# Antibody Replacements at the Surface of a Cold-Shock Domain

A leucine on a strand of the target, with an arginine as its next neighbor, offers a hydrophobic spot amid charged side chains. The target is a cold-shock domain (CSD) protein from Rhodospirillales, and the binder is an antibody Fv. All structures and binding effects here are computed rather than measured, and they may be mistaken.

Target, possibly one domain of a longer protein: MSDYQGDGGDVREVRGKIKWFRADKGYGFVTPADGSSDVFLHISALKDAGLQDAPEGSSIHCEVGQGRKGIQVLRIISLDTSTATARPPRRPSMPPRMSDH

Starting antibody: VH: QVQLVQSGAEVKKPGASVKVSCKASGYSLEDLLITWVRQAPGQGLEWMGWIKALLDMTNYAQRLQGRVTMTTDTSTSTAYMELRSLRSDDTAVYYCARIPRVGVKGRRNALDPWGQGTLVTVSS VL: DIQMTQSPSSLSASVGDRVTITCRASQSISDYLNWYQQKPGKAPKLLISAASTLASGVPSRFSGSGSGTDFTLTISSLQPDDFATYYCQQSDLRSSTFGQGTKLEIK

Co-folded model of the target and the binder:
């Protein structure tokens, strides 16, 4: 029997940094500042906030909850790109597998 | 132009369940964050919880935990709220409402638009 | 849960009057405060989001102010169309709460 948490979950606030985000894949991850497990970030949360991208190293304040893919960003409260690190765009290749967290 | 259209009025007996639908037009269901709110006759508004369809994520008012289930059907762009083990004090108009897609600031989860409401009457 | 207390519960005023309705939160909610207007038999309608941001299509005679625990909805010059019940909402996605409502009657 798969894990079942019912239809509800606890929503909480998280502060952290963008681990990476691939706009071409539509997802990425947040590394929480408190050292808890990485949080899945779907492009829909960026679109809901009026954002197009989430550069690596950006500081993020968000709400998270339990969803289909585990713990996920529900809504972005703020994104501060002044702490972002520059990275070259990834060349087209085989899509990476979605991480467990 | 976004509209939320709800299912019609229902009469139920105590102990039964009710499932109210809320059909979104002008939206992809994947973009929906739908909140449910009820209003007993002559009373104020009571927040029941919400569902984020794309993430299959829900959150319910603590007073309703165990009795409420919110779901979506993406093929019909419809959200559902089911309330079980009905009591007479569950008699109310049930509304669905959307939290609009906005920038990072300026909206603070405000509800716009609202469905027209569904009267659920629970009587013996 | 955060309790939201509106004042007054009801009031009567004349066309042209300045009307003020207050909403107090039992703890700080920053600017997570929204105002709604509801006419009998109708769904609520958003007036103000984020304490002070006027919703699209809402007349400029409506305004909101406040932050933290104390919030105010103001109608600067009351019109006959403003007869309604007004609700504040604290809108935290973890648990949201409405005020009990303020019924505004036009004299």
């Amino acid at each position: 029997m798969s894990d079942y948490q019912g239809d509800g979950g606890d929503v909480r606030e998280v502060r952290g940094k963008i681990k990476w985000f691939r706009a071409d894949k539509g997802y990425g991850f947040v590394t929480p500042a408190d050292g808890s497990s990485d949080v899945f970030l779907h492009i829909s949360a960026l679109k809901d906030a009026g954002l197009q991208d989430a550069p690596e190293g950006s500081s993020i304040h968000c709400e998270v909850g339990q969803g289909r893919k585990g713990i996920q960003v529900l809504r972005i409260i703020s994104l501060d790109t002044s702490t972002a690190t520059a990275r070259p765009p990834r060349r087209p290749s085989m899509p990476p597998r979605m991480s467990d967290h | 132009q976004v509209q939320l259209v709800q299912s019609g009025a229902e009469v139920k007996k105590p102990g039964a369940s009710v499932k109210v639908s809320c059909k979104a037009s002008g939206y992809s269901l994947e973009d929906l964050l739908i909140t449910w709110v009820r209003q007993a006759p002559g009373q104020g508004l009571e927040w029941m919880g919400w569902i984020k369809a794309l993430l299959d994520m829900t959150n319910y008012a603590q007073r309703l935990q165990g009795r409420v289930t919110m779901t979506t059907d993406t093929s019909t762009s419809t959200a559902y709220m089911e309330l079980r083990s009905l009591r007479s004090d569950d008699t109310a108009v049930y509304y669905c409402a959307r939290i609009p897609r906005v920038g990072v600031k300026g909206r603070r989860n405000a509800l716009d638009p609202w469905g027209q409401g569904t009267l659920v009457t629970v009587s013996s | 849960d955060i309790q939201m207390t509106q004042s007054p519960s009801s009031l009567s005023a004349s066309v042209g009057d300045r009307v003020t309705i207050t909403c107090r939160a039992s703890q700080s909610i920053s600017d997570y405060l929204n105002w709604y207007q509801q006419k009998p038999g109708k769904a609520p309608k958003l007036l103000i989001s984020a304490a002070s941001t006027l919703a699209s299509g809402v007349p400029s005679r409506f305004s909101g102010s406040g932050s933290g625990t104390d919030f105010t909805l103001t109608i600067s010059s009351l019109q006959p169309d403003d007869f309604a019940t007004y609700y504040c909402q604290q809108s935290d996605l973890r648990s949201s709460t409405f005020g009990q409502g303020t019924k505004l009657e036009i004299k």

Numbering runs sequentially along each chain. HC and LC mark the antibody's heavy and light chains, and unprefixed residues belong to the target.

The leucine is Leu74, initially surrounded by HC Trp50, HC Lys52, HC Met57 and LC Leu93. HC Lys52 and HC Arg101 form salt bridges with Asp48 in a helix, while HC Asn109 hydrogen-bonds to Arg75. Each mutant is compared with the baseline, the best design up to that point.

1. Replacing HC Lys105 with Thr and LC Leu93 with Met gives a predicted gain. HC position 105, in CDR-H3, makes no lasting contact in either form. LC Met93, in CDR-L3, lies against Leu74 as the leucine did, and its flexible chain may fit there more easily. The antibody shifts, bringing HC Met57 onto Gln72 and drawing HC Val104 off Ala49. Neither replacement can be credited alone, and both enter the baseline.

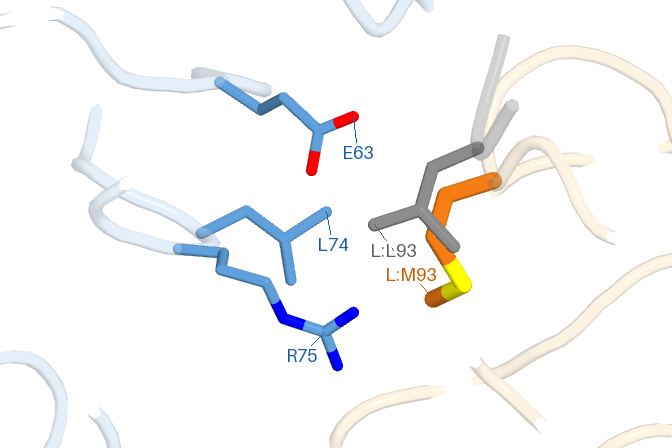
LC Leu93 to Met near Glu63, Leu74 and Arg75, with the old side chain gray, the new one orange and target residues blue. Here and below, any dashes link polar atoms that lie close in one sampled model; the discussion ignores those that don't recur across predictions.

2. HC Ile99 to Asp, HC Arg101 to Glu and HC Asn109 to Asp are computed to be strongly unfavorable. These CDR-H3 positions previously grazed Arg75, paired with Asp48 and hydrogen-bonded to Arg75, respectively. The mutant cannot be placed reliably. Repulsion between HC Glu101 and Asp48 is a plausible contributor, and the baseline stands.

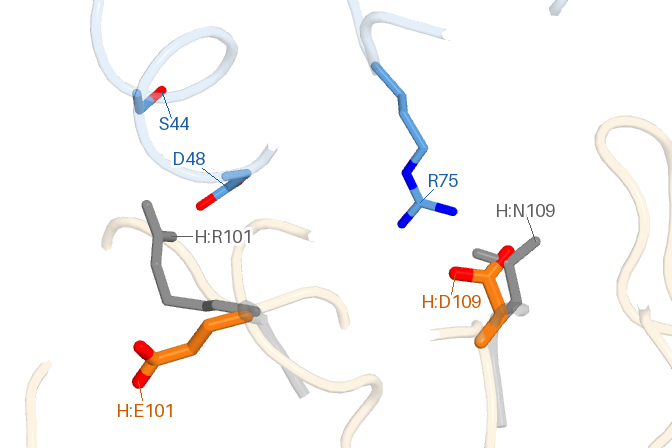
HC Arg101 to Glu and HC Asn109 to Asp, overlaid on the baseline pose, with Ser44, Asp48 and Arg75.

3. HC Asn59 to Ser with HC Asn109 to Leu brings a predicted loss. Serine shortens a CDR-H2 side chain that rested on Val11, and leucine cannot reproduce the side-chain hydrogen bonding available to asparagine beside Arg75. Either could matter, but the mutant's placement is too uncertain to tell.

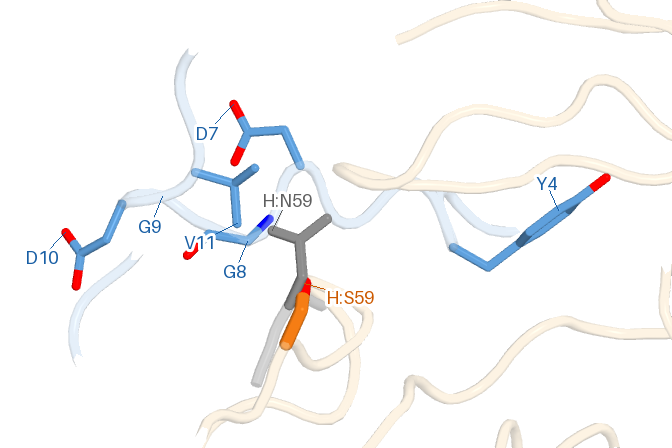
HC Asn59 to Ser beside Tyr4 and the stretch from Asp7 to Val11.

4. With HC Leu54 to Trp and HC Gly106 to Tyr, the predicted loss is large. In the baseline, HC Leu54 touches His42 and hydrogen-bonds to Arg68, while HC Gly106 only brushes Arg75. No dependable binding mode emerges. The aromatic rings may need more room than these loop positions provide.

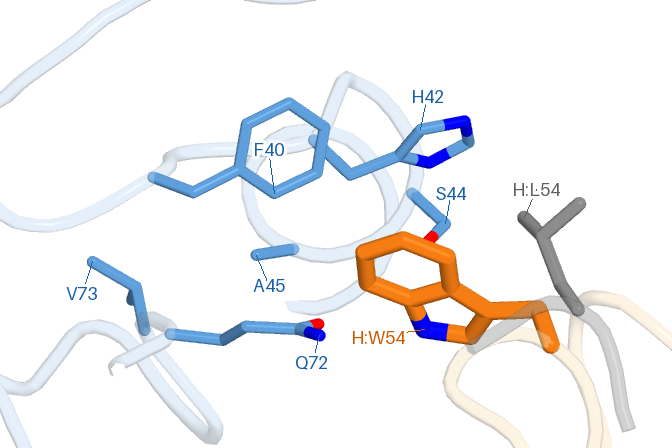
HC Leu54 to Trp amid Phe40, His42, Ser44, Ala45, Gln72 and Val73.

5. HC Thr58 to Tyr and HC Arg101 to Ser leave predicted binding essentially unchanged. Both residues at HC position 58 merely skim Gly8, Gly9 and Gln66. HC Ser101 still touches Asp48 but gives up the salt bridge, and a shift brings HC Asp31 near that same acid. The bridge thus appears dispensable in this setting. Neither replacement is kept.

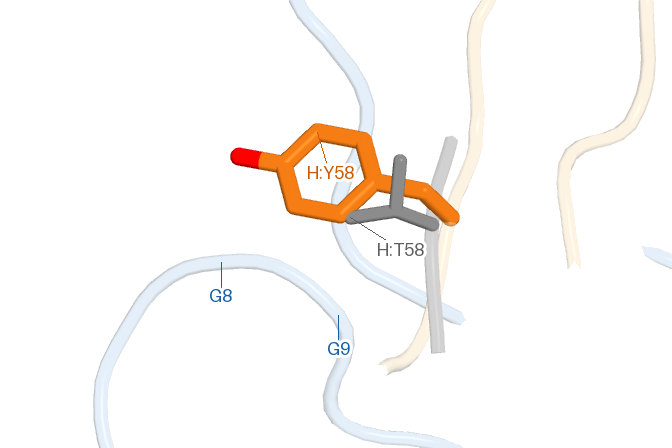
HC Thr58 to Tyr near Gly8 and Gly9.

6. The pairing of HC Leu55 to Glu with HC Thr58 to Tyr is computed to be unfavorable. HC Leu55 lay against Gln72 and made backbone hydrogen bonds with it and Arg68. The glutamate trades these for a hydrogen bond to Ser44, and new bonds elsewhere in the shifted complex do not compensate. Since HC Tyr58 remains peripheral and also occurs in the neutral mutant 5, the lost leucine is the likelier cause.

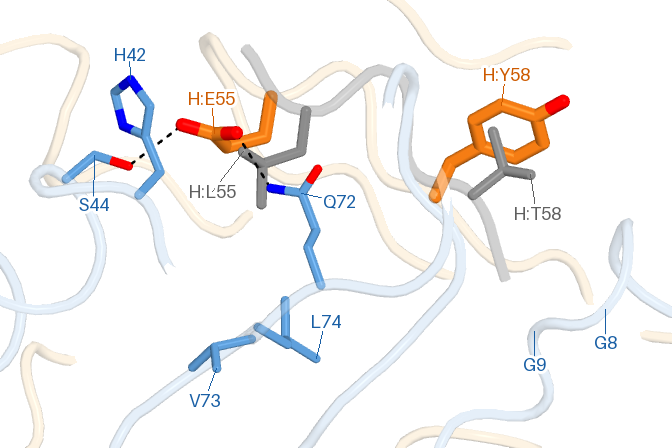
HC Leu55 to Glu and HC Thr58 to Tyr, with Gly8, Gly9, His42, Ser44 and Gln72 to Leu74.

7. HC Ala53 to Asn, HC Met57 to Tyr and HC Asn109 to Trp produce a steep predicted loss, leaving the antibody's position unresolved. HC Ala53 had little contact with Arg68, whereas HC Met57 lay across Gly65, Gln72 and Leu74. A rigid ring may follow that surface less well than methionine, though tryptophan could equally disturb the Arg75 region.

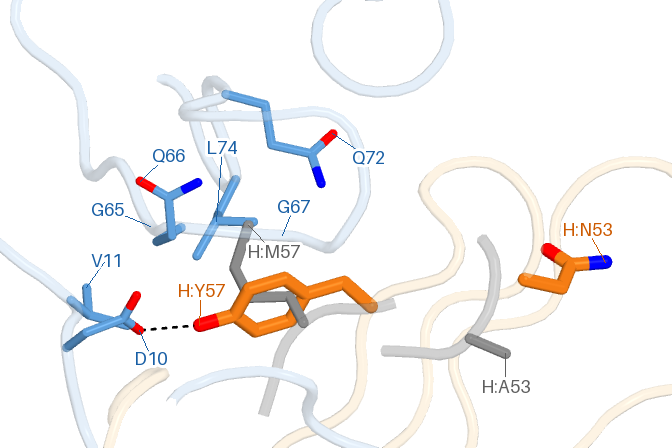
HC Met57 to Tyr and HC Ala53 to Asn, with Val11, Gly65 to Gly67, Gln72 and Leu74 among the residues drawn.

8. Changing HC Leu55 to Tyr and HC Asp56 to Gly is computed to be highly unfavorable. Both original residues hold CDR-H2 against the target loop at Arg68, one through its backbone and the other by packing. The mutant has no trustworthy pose. Added bulk next to a newly flexible glycine may unsettle this turn.

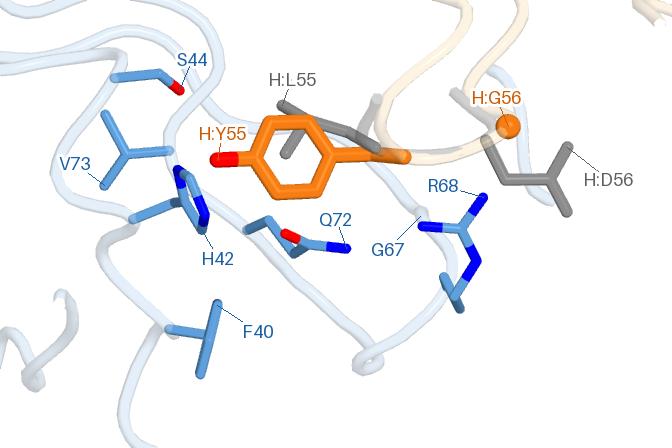
HC Leu55 to Tyr and HC Asp56 to Gly, superimposed on the baseline pose, near His42, Ser44, Arg68 and Gln72.

9. HC Leu55 to Tyr, now with HC Asn59 to His and HC Arg107 to Gly, yields a large predicted loss. The original residues met Arg68 and Gln72, Val11, and the edge of Arg75, respectively; the new contacts cannot be established. Tyrosine is shared with mutant 8, which suggests a poor fit beside Gln72 without isolating it.

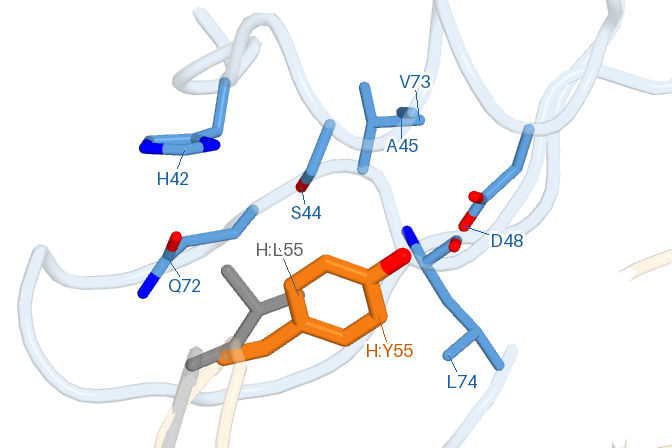
HC Leu55 to Tyr, set on the baseline pose, near His42, Ser44, Asp48, Gln72 and Leu74.

10. For HC Leu33 to Tyr, HC Val102 to Ile and HC Asn109 to His, the computed effect is very unfavorable. HC Leu33, in CDR-H1, only grazed Arg75, as HC Val102 did Asp48, while HC Asn109 supplied a hydrogen bond to Arg75. All the side chains grow, so crowding is possible, but no reliable complex is available to confirm it.

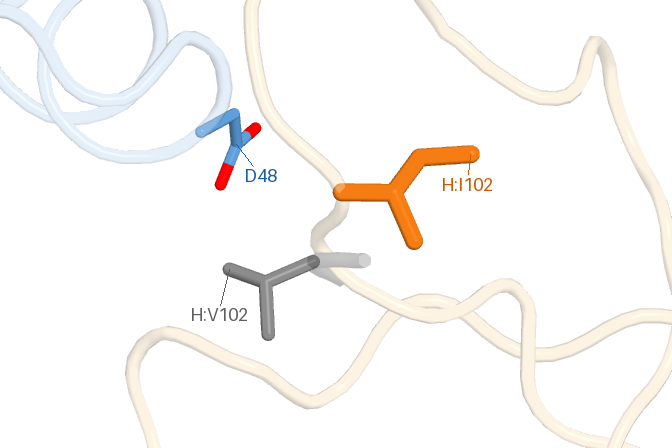
HC Val102 to Ile beside Asp48.

11. HC Leu54 to Ala, HC Pro100 to Arg and HC Arg108 to Pro are computed to be favorable. The alanine only brushes His42 and Ser44, giving up leucine's packing and bond to Arg68. HC Arg100 makes no lasting contact, and HC Pro108 just reaches Arg75. Moving the proline may reshape CDR-H3. As the antibody resettles, HC Leu33 meets Leu74, HC Lys52 bonds to the Leu74 backbone, and HC Asp31 pairs with Lys47. These contacts seem to outweigh the loss of HC Asn59 packing and the HC Asn109 hydrogen bond. All three replacements join the baseline.

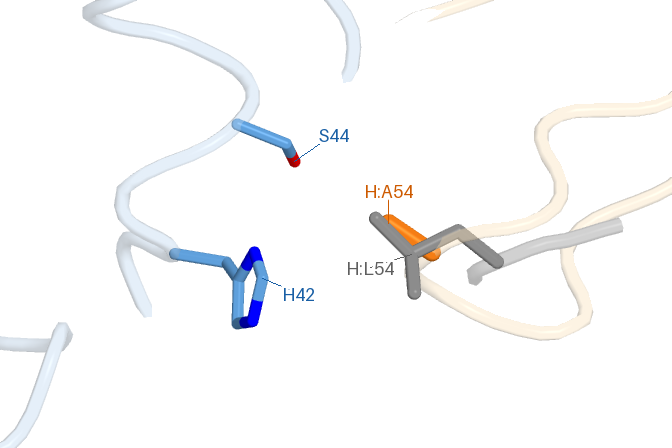
HC Leu54 to Ala near His42 and Ser44.

12. From HC Ala54 to Val and LC Thr53 to Arg comes a predicted gain. Valine restores packing against His42 with a more compact side chain than the original leucine, although HC Arg101 loses a hydrogen bond to the Asp48 backbone. LC position 53, in CDR-L2, has no persistent contact before or after. Valine is therefore the likelier source of the gain, and both replacements are carried forward.

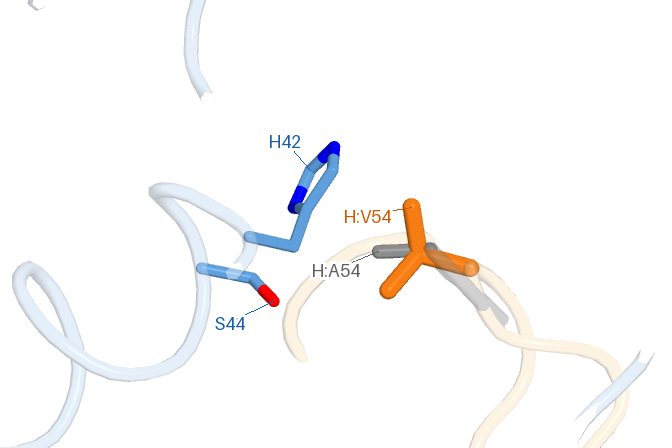
HC Ala54 to Val near His42 and Ser44.

13. HC Asp56 to Glu with LC Met93 to Leu results in a large predicted loss. The longer acid forms a salt bridge with Arg68, but LC Leu93 sits on Val11 instead of Leu74. HC Leu33 also leaves Leu74, HC Val54 leaves His42, and HC Gly106 loses its backbone bond with Ile77. Meanwhile HC Arg101 approaches the like-charged Arg75. The new bridge apparently cannot repay these disruptions.

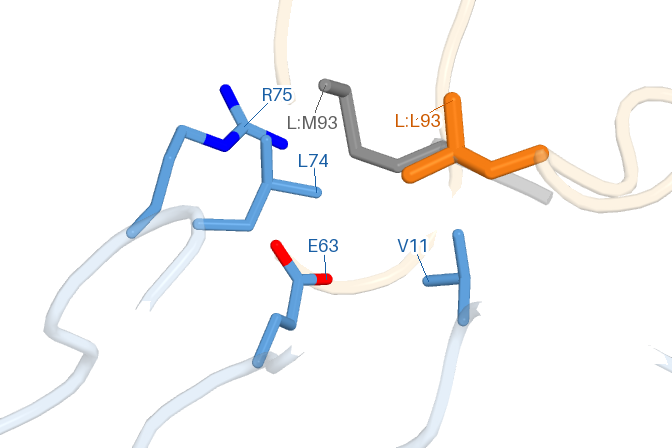
LC Met93 to Leu among Val11, Glu63, Leu74 and Arg75.

14. Exchanging HC Thr58 for Tyr and HC Gly106 for Leu is computed to be markedly unfavorable. The tyrosine again stays at the margin. The leucine packs against Ala49 and Ile77 but forfeits glycine's backbone hydrogen bond with Ile77. HC Lys52 also loses its packing on Leu74, and HC Arg101 nears Arg75. Glycine probably allows a close approach to the strand that a side chain obstructs.

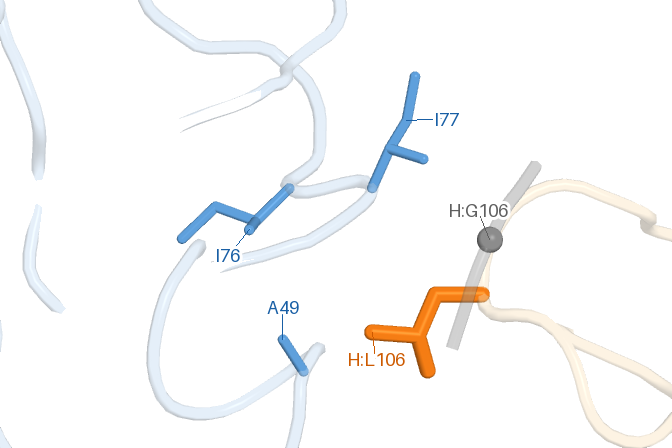
HC Gly106 to Leu beside Ala49, Ile76 and Ile77.

15. A large predicted loss follows HC Thr58 to Gln, HC Arg101 to Ile and LC Met93 to Asn, with no credible arrangement of the complex. HC Thr58 had no lasting contact. HC Arg101 paired with Asp48, touched Ala49 and bonded to the Ile76 backbone, and isoleucine cannot supply those polar interactions. Because serine was tolerated there earlier, placing polar asparagine where LC Met93 covered Leu74 may matter as much.

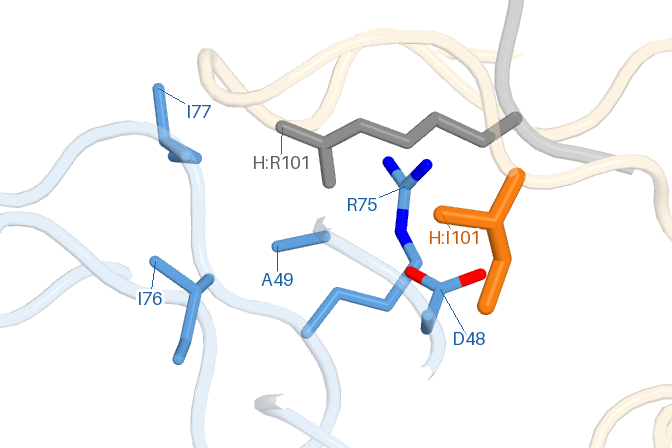
HC Arg101 to Ile, mapped onto the baseline pose, with Asp48, Ala49 and Arg75 to Ile77.

16. HC Leu33 to Gln, HC Asp56 to Trp and HC Pro108 to Trp are computed to be severely unfavorable, and the binding mode is uncertain. Glutamine puts an amide where leucine covered Leu74 and Arg75. The tryptophans add bulk where HC Asp56 rested on Arg68 and HC Pro108 skimmed Arg75. Lost hydrophobic contact and crowding could both contribute.

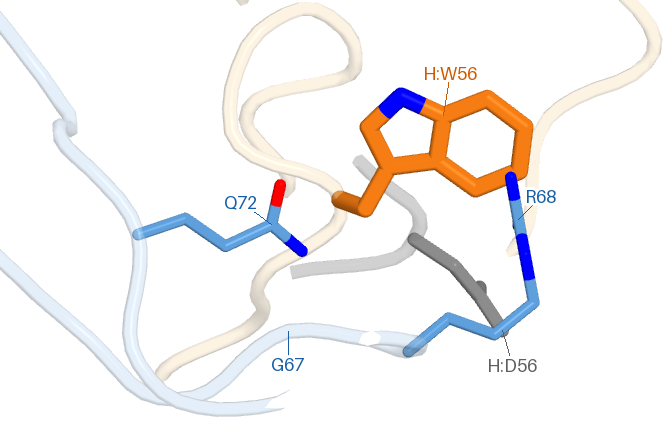
HC Asp56 to Trp, overlaid on the baseline pose, near Gly67, Arg68 and Gln72.

The best design is mutant 12, with a large predicted gain over the start and an interface modelled with moderate confidence. It carries HC Val54, HC Arg100, HC Thr105, HC Pro108, LC Arg53 and LC Met93.

Final antibody: VH: QVQLVQSGAEVKKPGASVKVSCKASGYSLEDLLITWVRQAPGQGLEWMGWIKAVLDMTNYAQRLQGRVTMTTDTSTSTAYMELRSLRSDDTAVYYCARIRRVGVTGRPNALDPWGQGTLVTVSS VL: DIQMTQSPSSLSASVGDRVTITCRASQSISDYLNWYQQKPGKAPKLLISAASRLASGVPSRFSGSGSGTDFTLTISSLQPDDFATYYCQQSDMRSSTFGQGTKLEIK

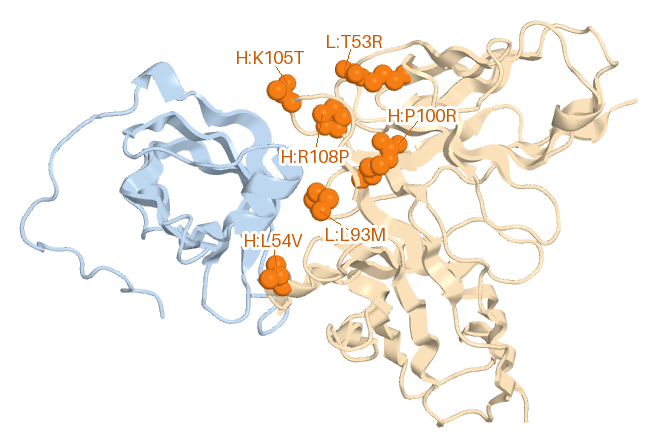
The final complex, with the target pale blue, the antibody pale orange and side chains that differ from the start as orange spheres.

The predictions favor a largely hydrophobic enclosure for Leu74, built from HC Leu33, HC Trp50, HC Met57 and LC Met93, with HC Lys52 bonding to its backbone. They also favor compact valine at HC position 54 against His42, leucine at HC position 55 against Gln72, aspartate at HC position 56 beside Arg68, and glycine at HC position 106 for backbone pairing with Ile77. HC Arg101 and HC Arg107 complement Asp48 and Glu13, although the Asp48 bridge was dispensable in one setting. Asparagine remains the preferred residue at HC position 109, beside Arg75.

Most replacements were tested in groups, so the cautions are inferences. The predictions argue against large rings at HC positions 54 to 57, an acid facing Asp48, polar substitutes for the hydrophobic residues around Leu74, and new contacts bought at the cost of backbone hydrogen bonds to Arg68 or Ile77.